# Nanobody variants against a Pseudoalteromonas HPt domain-containing protein

The target is an HPt domain-containing protein from Pseudoalteromonas.

Target sequence: MDISNLDRLQVLNEQVMHELLGDDESEINNFRQQFLQQAKSSLQKIASFYREQQFKQIKDEAHYLKTSAKAIGAERCAYYLQQLEDASLALDKAQCKNHIQSLSNEIKGVFRACSTQK

Starting nanobody, numbered sequentially along the chain: QVQLQESGGGLVQPGGSLRLSCAASGFTLSDAFMSWVRQAPGEGREWVSSITVSSGFTYYADSVKGRFTIARDNVKNTLYLLMDSLKSDDTAVYYCARLDISTFRVSWGQGTQVTVSS

Here is the predicted structure of the unmutated complex.
Amino acid sequence: MDISNLDRLQVLNEQVMHELLGDDESEINNFRQQFLQQAKSSLQKIASFYREQQFKQIKDEAHYLKTSAKAIGAERCAYYLQQLEDASLALDKAQCKNHIQSLSNEIKGVFRACSTQK
Amino acid sequence: QVQLQESGGGLVQPGGSLRLSCAASGFTLSDAFMSWVRQAPGEGREWVSSITVSSGFTYYADSVKGRFTIARDNVKNTLYLLMDSLKSDDTAVYYCARLDISTFRVSWGQGTQVTVSS
């Protein structure tokens, strides 16, 4: 995906959550907070697998978190999770490092977006 | 074609238990983002619980945490909602829902009635 397509991706596409949950903002926020807990845990696992050069485990964890990211509308997170999955399959340690860093930054972006939604 | 068929609803006394089932066809349940959503008479939809792909990360609304358990049986391609300590506020039609992460469209089952009444 080129830079212009990445710029179209949202940090948090709120419409996706409304398609599933309707207009219940407190339940939408609850689901978002649970995603952030999962994302923190997954990022810690991915970092550990990266240090141990366990590329298959990076791939699997990135795949699992990507599904949750898509479900909440975290489109930029989902993009970097796909990139990390692809880099892990290619055994490309340098790209894995880059994508883990980008993913970490995008997860912080989701956290900030959820914190300003009060 | 994606099809979802709920069953297991019924009349139960407060404090009782029920297990809801959702038989899925047209897709592999372990590859999907699945939810239970309920609707009481005259009210909007209320999200209850969700489960993600393979890893089985689970999400619960605050109103059901500690009482309800979402689970799946990958052999039977069936989603479950195990409901304990039922209260009158749990009276609703319970729907199984699949979020298509590529289109963000939701497929719904027909629903199963749960009535908690003395």

All structures here are predicted, and every change in binding is computed from them rather than measured.

Step 1. The mutation p.Val106Tyr, in the nanobody's CDR3, is predicted to improve binding and gives a new incumbent, the design that the next mutation builds on. Like valine, tyrosine rests against target Glu19 and Leu20, and its larger ring may cover them more fully. Elsewhere, binder Phe33 picks up a contact with target Ser68.

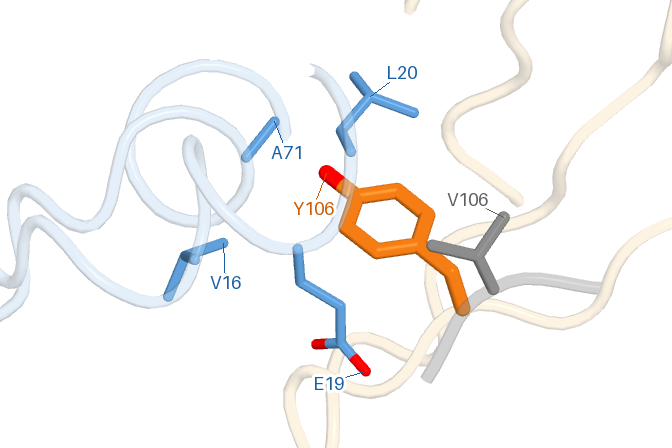
The p.Val106Tyr site, with the old side chain in gray, the new one in orange, and target Val16, Glu19, Leu20 and Ala71 in blue. Each close-up shows one of several predicted models, with close polar atoms joined by dashes; some don't hold up in repeat predictions, and the text doesn't count them.

Step 2. With p.Phe33Thr/p.Leu99Trp, in CDR1 and CDR3, the design ranks far lower, and the incumbent stays. Binder Phe33 had been lying against target Phe31, Thr67, Ser68 and Ala71, and binder Leu99 against that same alanine. The variant cannot be placed reliably on the target, so the cause could be the lost ring, the added bulk or both.

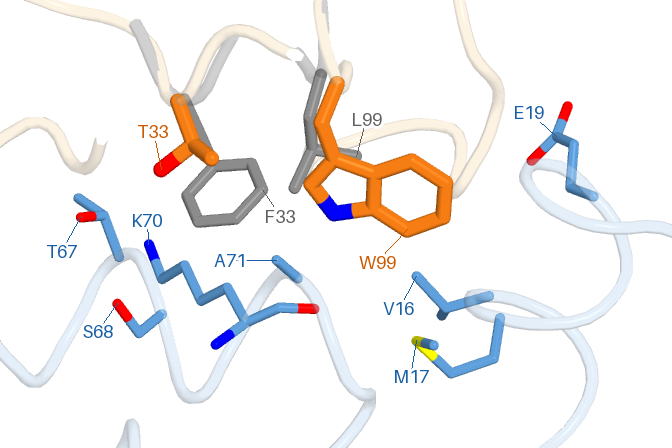
The p.Phe33Thr/p.Leu99Trp variant laid onto the earlier design's pose, near target residues including Thr67, Ser68 and Ala71.

Step 3. The pair p.Ser54Gly/p.Tyr106Ala, in CDR2 and CDR3, far outperforms the incumbent in silico, and both mutations are carried forward. Glycine only grazes target Tyr64, where serine made firmer contact. Alanine gives up target Leu20 but stays against target Glu19 and adds a backbone hydrogen bond to it. Meanwhile, binder Leu99 reaches target Leu20, and binder Phe33 loses target Ser68. Smaller residues may let the loops settle better, but neither mutation can be credited alone.

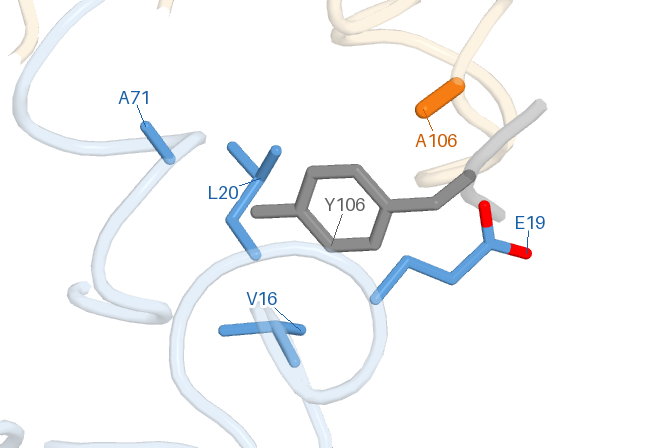
The p.Tyr106Ala site with target Val16, Glu19, Leu20 and Ala71.

Step 4. Two CDR3 mutations, p.Leu99Ile/p.Arg105Lys, leave predicted binding about the same and are not kept. Isoleucine holds on to target Leu20 but loses target Ala71, which binder Phe104 now touches, while lysine drops arginine's faint contact with target Glu19. In the framework, binder Asp62 meets target Asn30 and replaces binder Glu46 as the negative charge near target Glu27. These conservative swaps seem to trade contacts of similar worth.

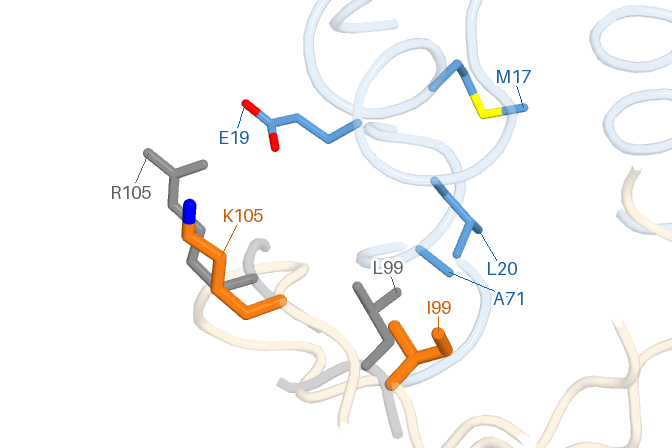
The p.Leu99Ile/p.Arg105Lys sites with target Met17, Glu19, Leu20 and Ala71.

Step 5. The CDR2 variant p.Phe57Ile is expected to be a much weaker binder and is set aside. The phenylalanine ring lies against target Gln37 and Gln38, whereas the isoleucine variant has no dependable binding pose. A flat aromatic face can cover glutamine side chains in a way that a branched aliphatic group probably cannot.

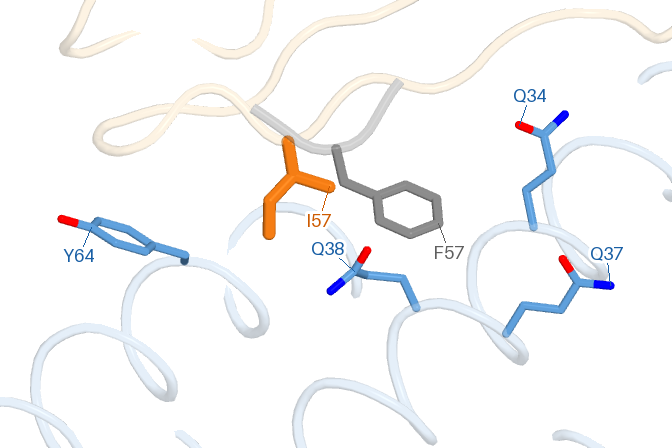
The p.Phe57Ile site with target Gln34, Gln37, Gln38 and Tyr64.

Step 6. Also in CDR2, p.Thr52Asn is predicted to bind far more tightly and becomes the incumbent. Threonine merely brushed target Gln38 and Ser68, but asparagine hydrogen bonds to target Ser68 and to the backbone of target Tyr64. Its amide reaches farther than threonine's hydroxyl and can both donate and accept, which likely suits this polar spot. The neighbors adjust too: binder Ser55 gains a hydrogen bond to target Gln38 and a contact with target Tyr64, and binder Phe33 regains target Ser68. Binder Val53 lets go of target Tyr64 and Thr67.

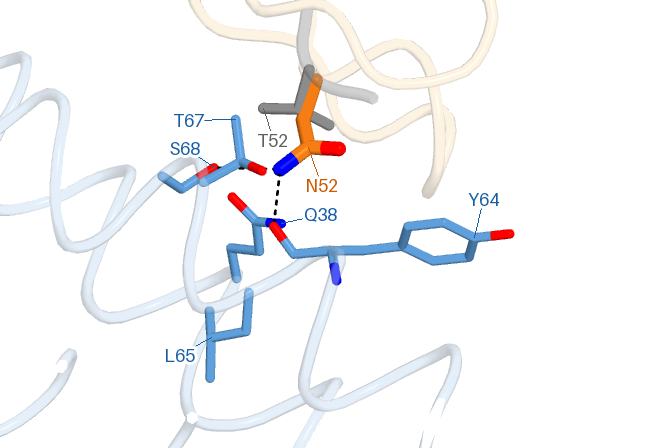
The p.Thr52Asn site with target Gln38, Tyr64, Thr67 and Ser68.

Step 7. Adding a hydroxyl in CDR2 through p.Phe57Tyr is predicted to impair binding, so phenylalanine stays. Tyrosine keeps the contact with target Gln38 and forms a hydrogen bond to target Ser41. However, it leaves target Gln37, and binder Ser55 loses its bond to target Gln38. The new hydrogen bond apparently does not repay those losses.

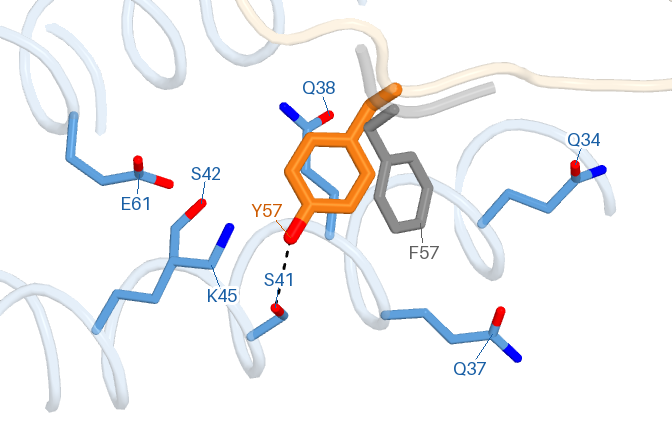
The p.Phe57Tyr site with target residues including Gln37, Gln38 and Ser41.

Step 8. In CDR1, p.Ala32Ser ranks about level with the incumbent, which is retained. Alanine has no consistent contact with the target, and serine only skims target Thr67, as might be expected at the edge of an interface. Binder Phe104 loses its contact with target Lys70 at no evident cost.

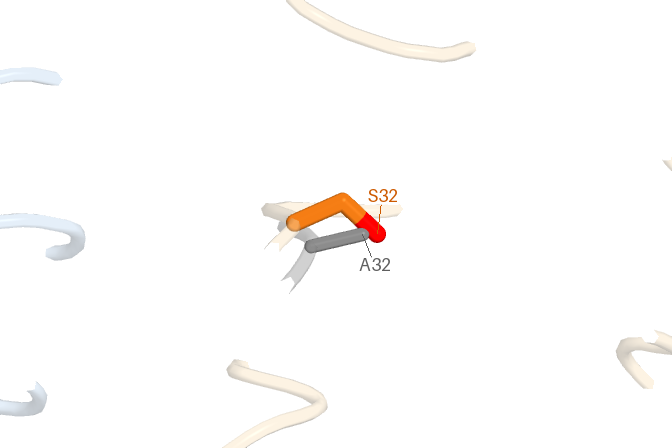
The p.Ala32Ser site, with no target residue close enough to be drawn.

Step 9. One position along, p.Phe33Asn underperforms heavily in silico and is dropped. The incumbent's ring spans target Phe31, Thr67, Ser68 and Ala71, and with asparagine no trustworthy pose emerges. A small polar amide is probably a poor substitute for that broad nonpolar surface.

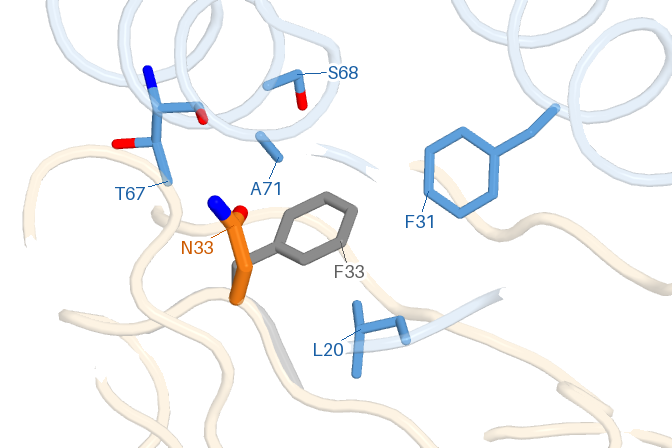
The p.Phe33Asn variant laid onto the earlier design's pose, with target Phe31, Thr67, Ser68 and Ala71.

Step 10. The CDR3 variant p.Ala106Leu is predicted to bind about as tightly as the incumbent, and alanine remains. Leucine touches target Glu19 and Leu20, and binder Trp47 also reaches the latter, but the backbone hydrogen bond to target Glu19 disappears. The added nonpolar contact may roughly offset the missing bond.

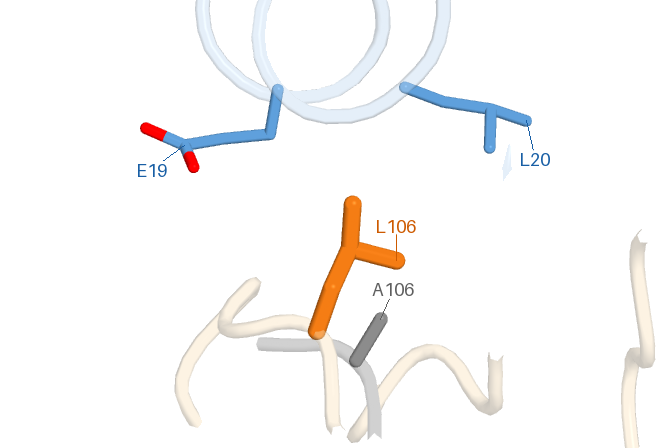
The p.Ala106Leu site with target Glu19 and Leu20.

Step 11. On its own, the CDR1 mutation p.Phe33Thr ranks far lower and is not adopted. Threonine sustains none of the ring's contacts with target Phe31, Thr67, Ser68 and Ala71. The effect spreads to the other loops: binder Ser55 loses its bond to target Gln38, and binder Ile101 and Phe104 part from target Thr67 and Lys70, respectively. A new contact between binder Trp108 and target Leu20 does not compensate. Losing the ring could therefore account for step 2, though the effect of tryptophan at binder position 99 remains unknown.

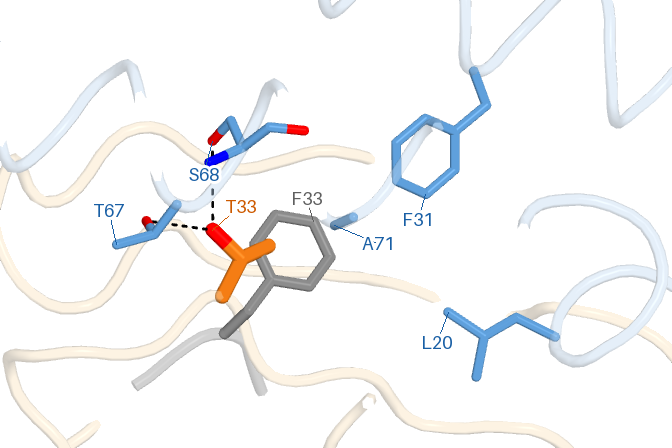
The p.Phe33Thr site with target Leu20, Phe31, Thr67, Ser68 and Ala71.

Step 12. With p.Phe104Ser in CDR3, predicted binding is essentially unchanged, and the incumbent holds. Phenylalanine leans on target Val16 and Lys70, while serine makes only glancing contact with target Val16 and Glu19. This ring seems to contribute little, a reminder that touching the target does not make a residue essential.

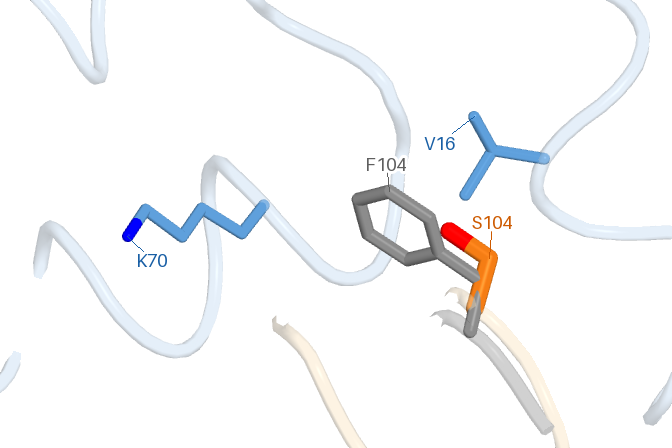
The p.Phe104Ser site with target Val16 and Lys70.

Step 13. The CDR2 mutation p.Ser50Arg is predicted to impair binding severely and is discarded. Serine sits against target Phe31, which binder Phe33, Trp47 and Tyr59 also surround. The arginine variant finds no reliable pose, plausibly because this crowded, aromatic spot has neither room for a long side chain nor a partner for its charge.

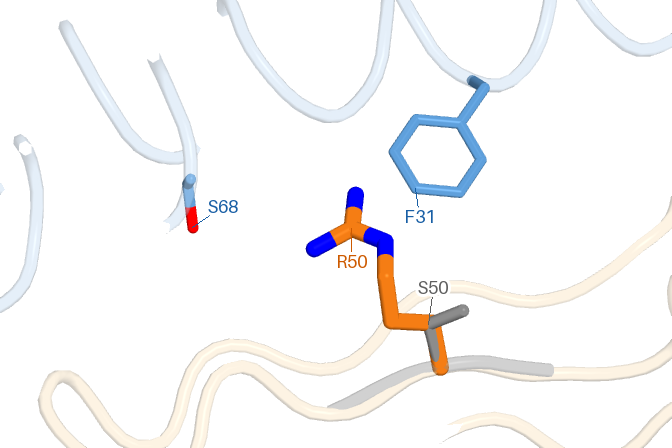
The p.Ser50Arg variant laid onto the earlier design's pose, with target Phe31 and Ser68.

Step 14. Spanning CDR1 and CDR2, p.Asp31Ser/p.Ser55Ile is expected to be a far weaker binder, and neither mutation is kept. Binder Asp31 had only faint contacts with target His63, Tyr64 and Thr67, and serine retains just the last. Isoleucine still meets target Tyr64 but lacks the hydrogen bond to target Gln38, and binder Phe57 slips off target Gln37. The contacts point toward binder position 55, although the paired change cannot establish that.

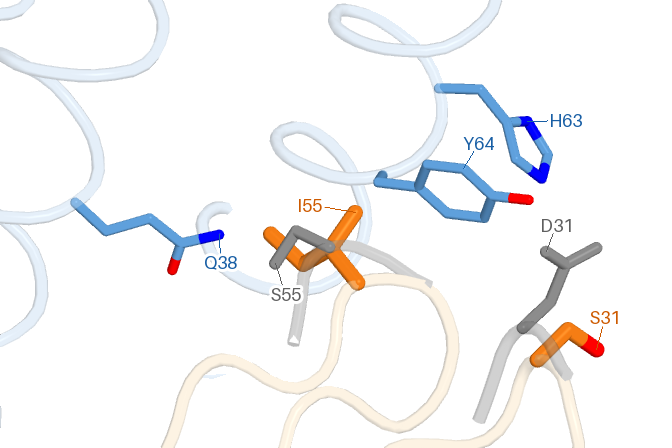
The p.Asp31Ser/p.Ser55Ile sites with target Gln38, His63 and Tyr64.

Step 15. The CDR2 variant p.Phe57Val is predicted to bind much more weakly, leaving the incumbent in place. Valine reaches target Gln38 but not target Gln37, and binder Ser55 again loses its hydrogen bond, although binder Asn52 gains a contact with target Thr67. Together with the isoleucine and tyrosine results, this suggests that the position needs a ring, preferably one without a hydroxyl.

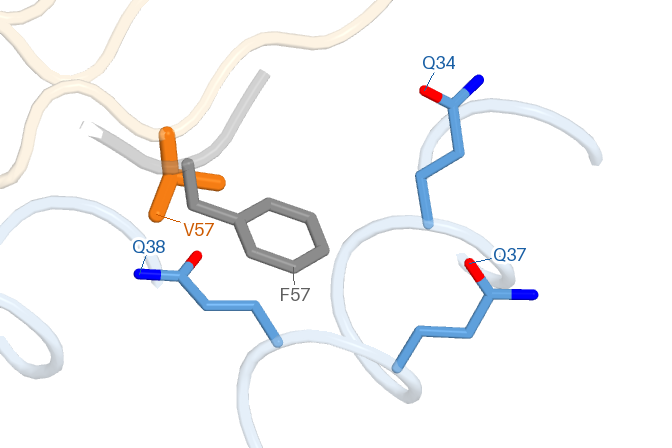
The p.Phe57Val site with target Gln34, Gln37 and Gln38.

Step 16. In the same loop, p.Asn52Arg ranks far below the incumbent and is not carried forward. Asparagine had been bonding to target Ser68 and the backbone of target Tyr64, whereas the arginine variant's placement is uncertain. Arginine can donate hydrogen bonds too, but it is probably too long to fit so close to the target helix.

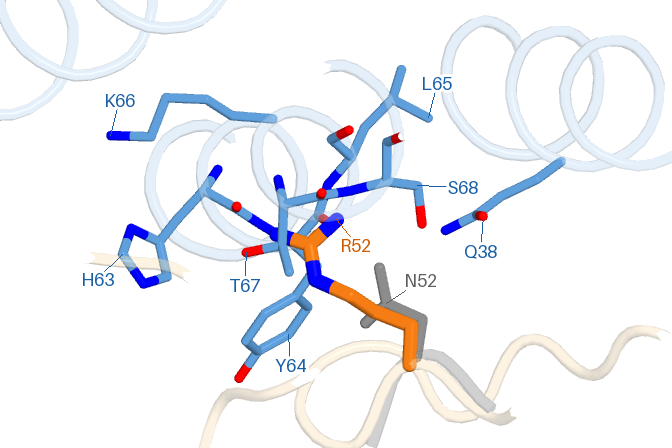
The p.Asn52Arg variant laid onto the earlier design's pose, near target residues including Gln38, Tyr64 and Ser68.

The best design of the series is the incumbent from step 6, which differs from the start by p.Thr52Asn/p.Ser54Gly/p.Val106Ala. It ranks far higher than the starting nanobody, and its interface is predicted with confidence.

Final sequence: QVQLQESGGGLVQPGGSLRLSCAASGFTLSDAFMSWVRQAPGEGREWVSSINVGSGFTYYADSVKGRFTIARDNVKNTLYLLMDSLKSDDTAVYYCARLDISTFRASWGQGTQVTVSS

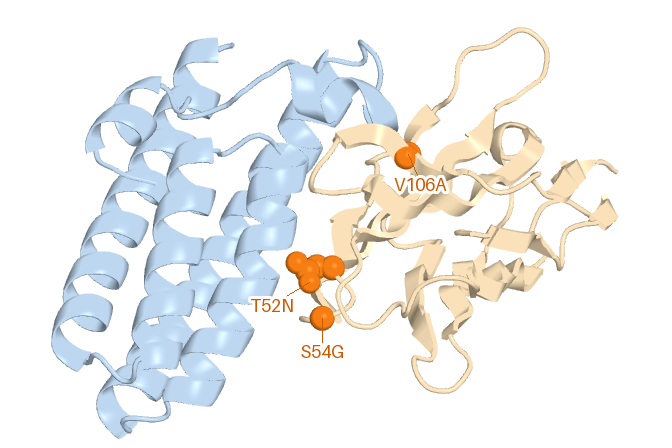
The whole final complex, with the target in pale blue, the binder in pale orange and the side chains that differ from the start as orange spheres.

On this helical target surface, the predictions favor aromatic rings with compact hydrogen-bonding residues between them. Binder Phe33 covers target Phe31, Thr67, Ser68 and Ala71, and binder Phe57 covers target Gln37 and Gln38. Binder Asn52 bonds to target Ser68 and the backbone of target Tyr64. Binder Ser55 bonds to target Gln38, and every variant seen to lose that bond ranks lower. Binder Trp47, Tyr59, Tyr60 and Ile101 also line the modelled interface, but no step tests them.

The predictions are more permissive in CDR3, where binder position 104 accepts serine and position 106 does about equally well with alanine or leucine. Glycine at binder position 54 is supported only as part of a pair with alanine at 106. The changes they disfavor are small polar residues at binder position 33, branched aliphatic residues or, less severely, tyrosine at 57, and arginine at 50 or 52.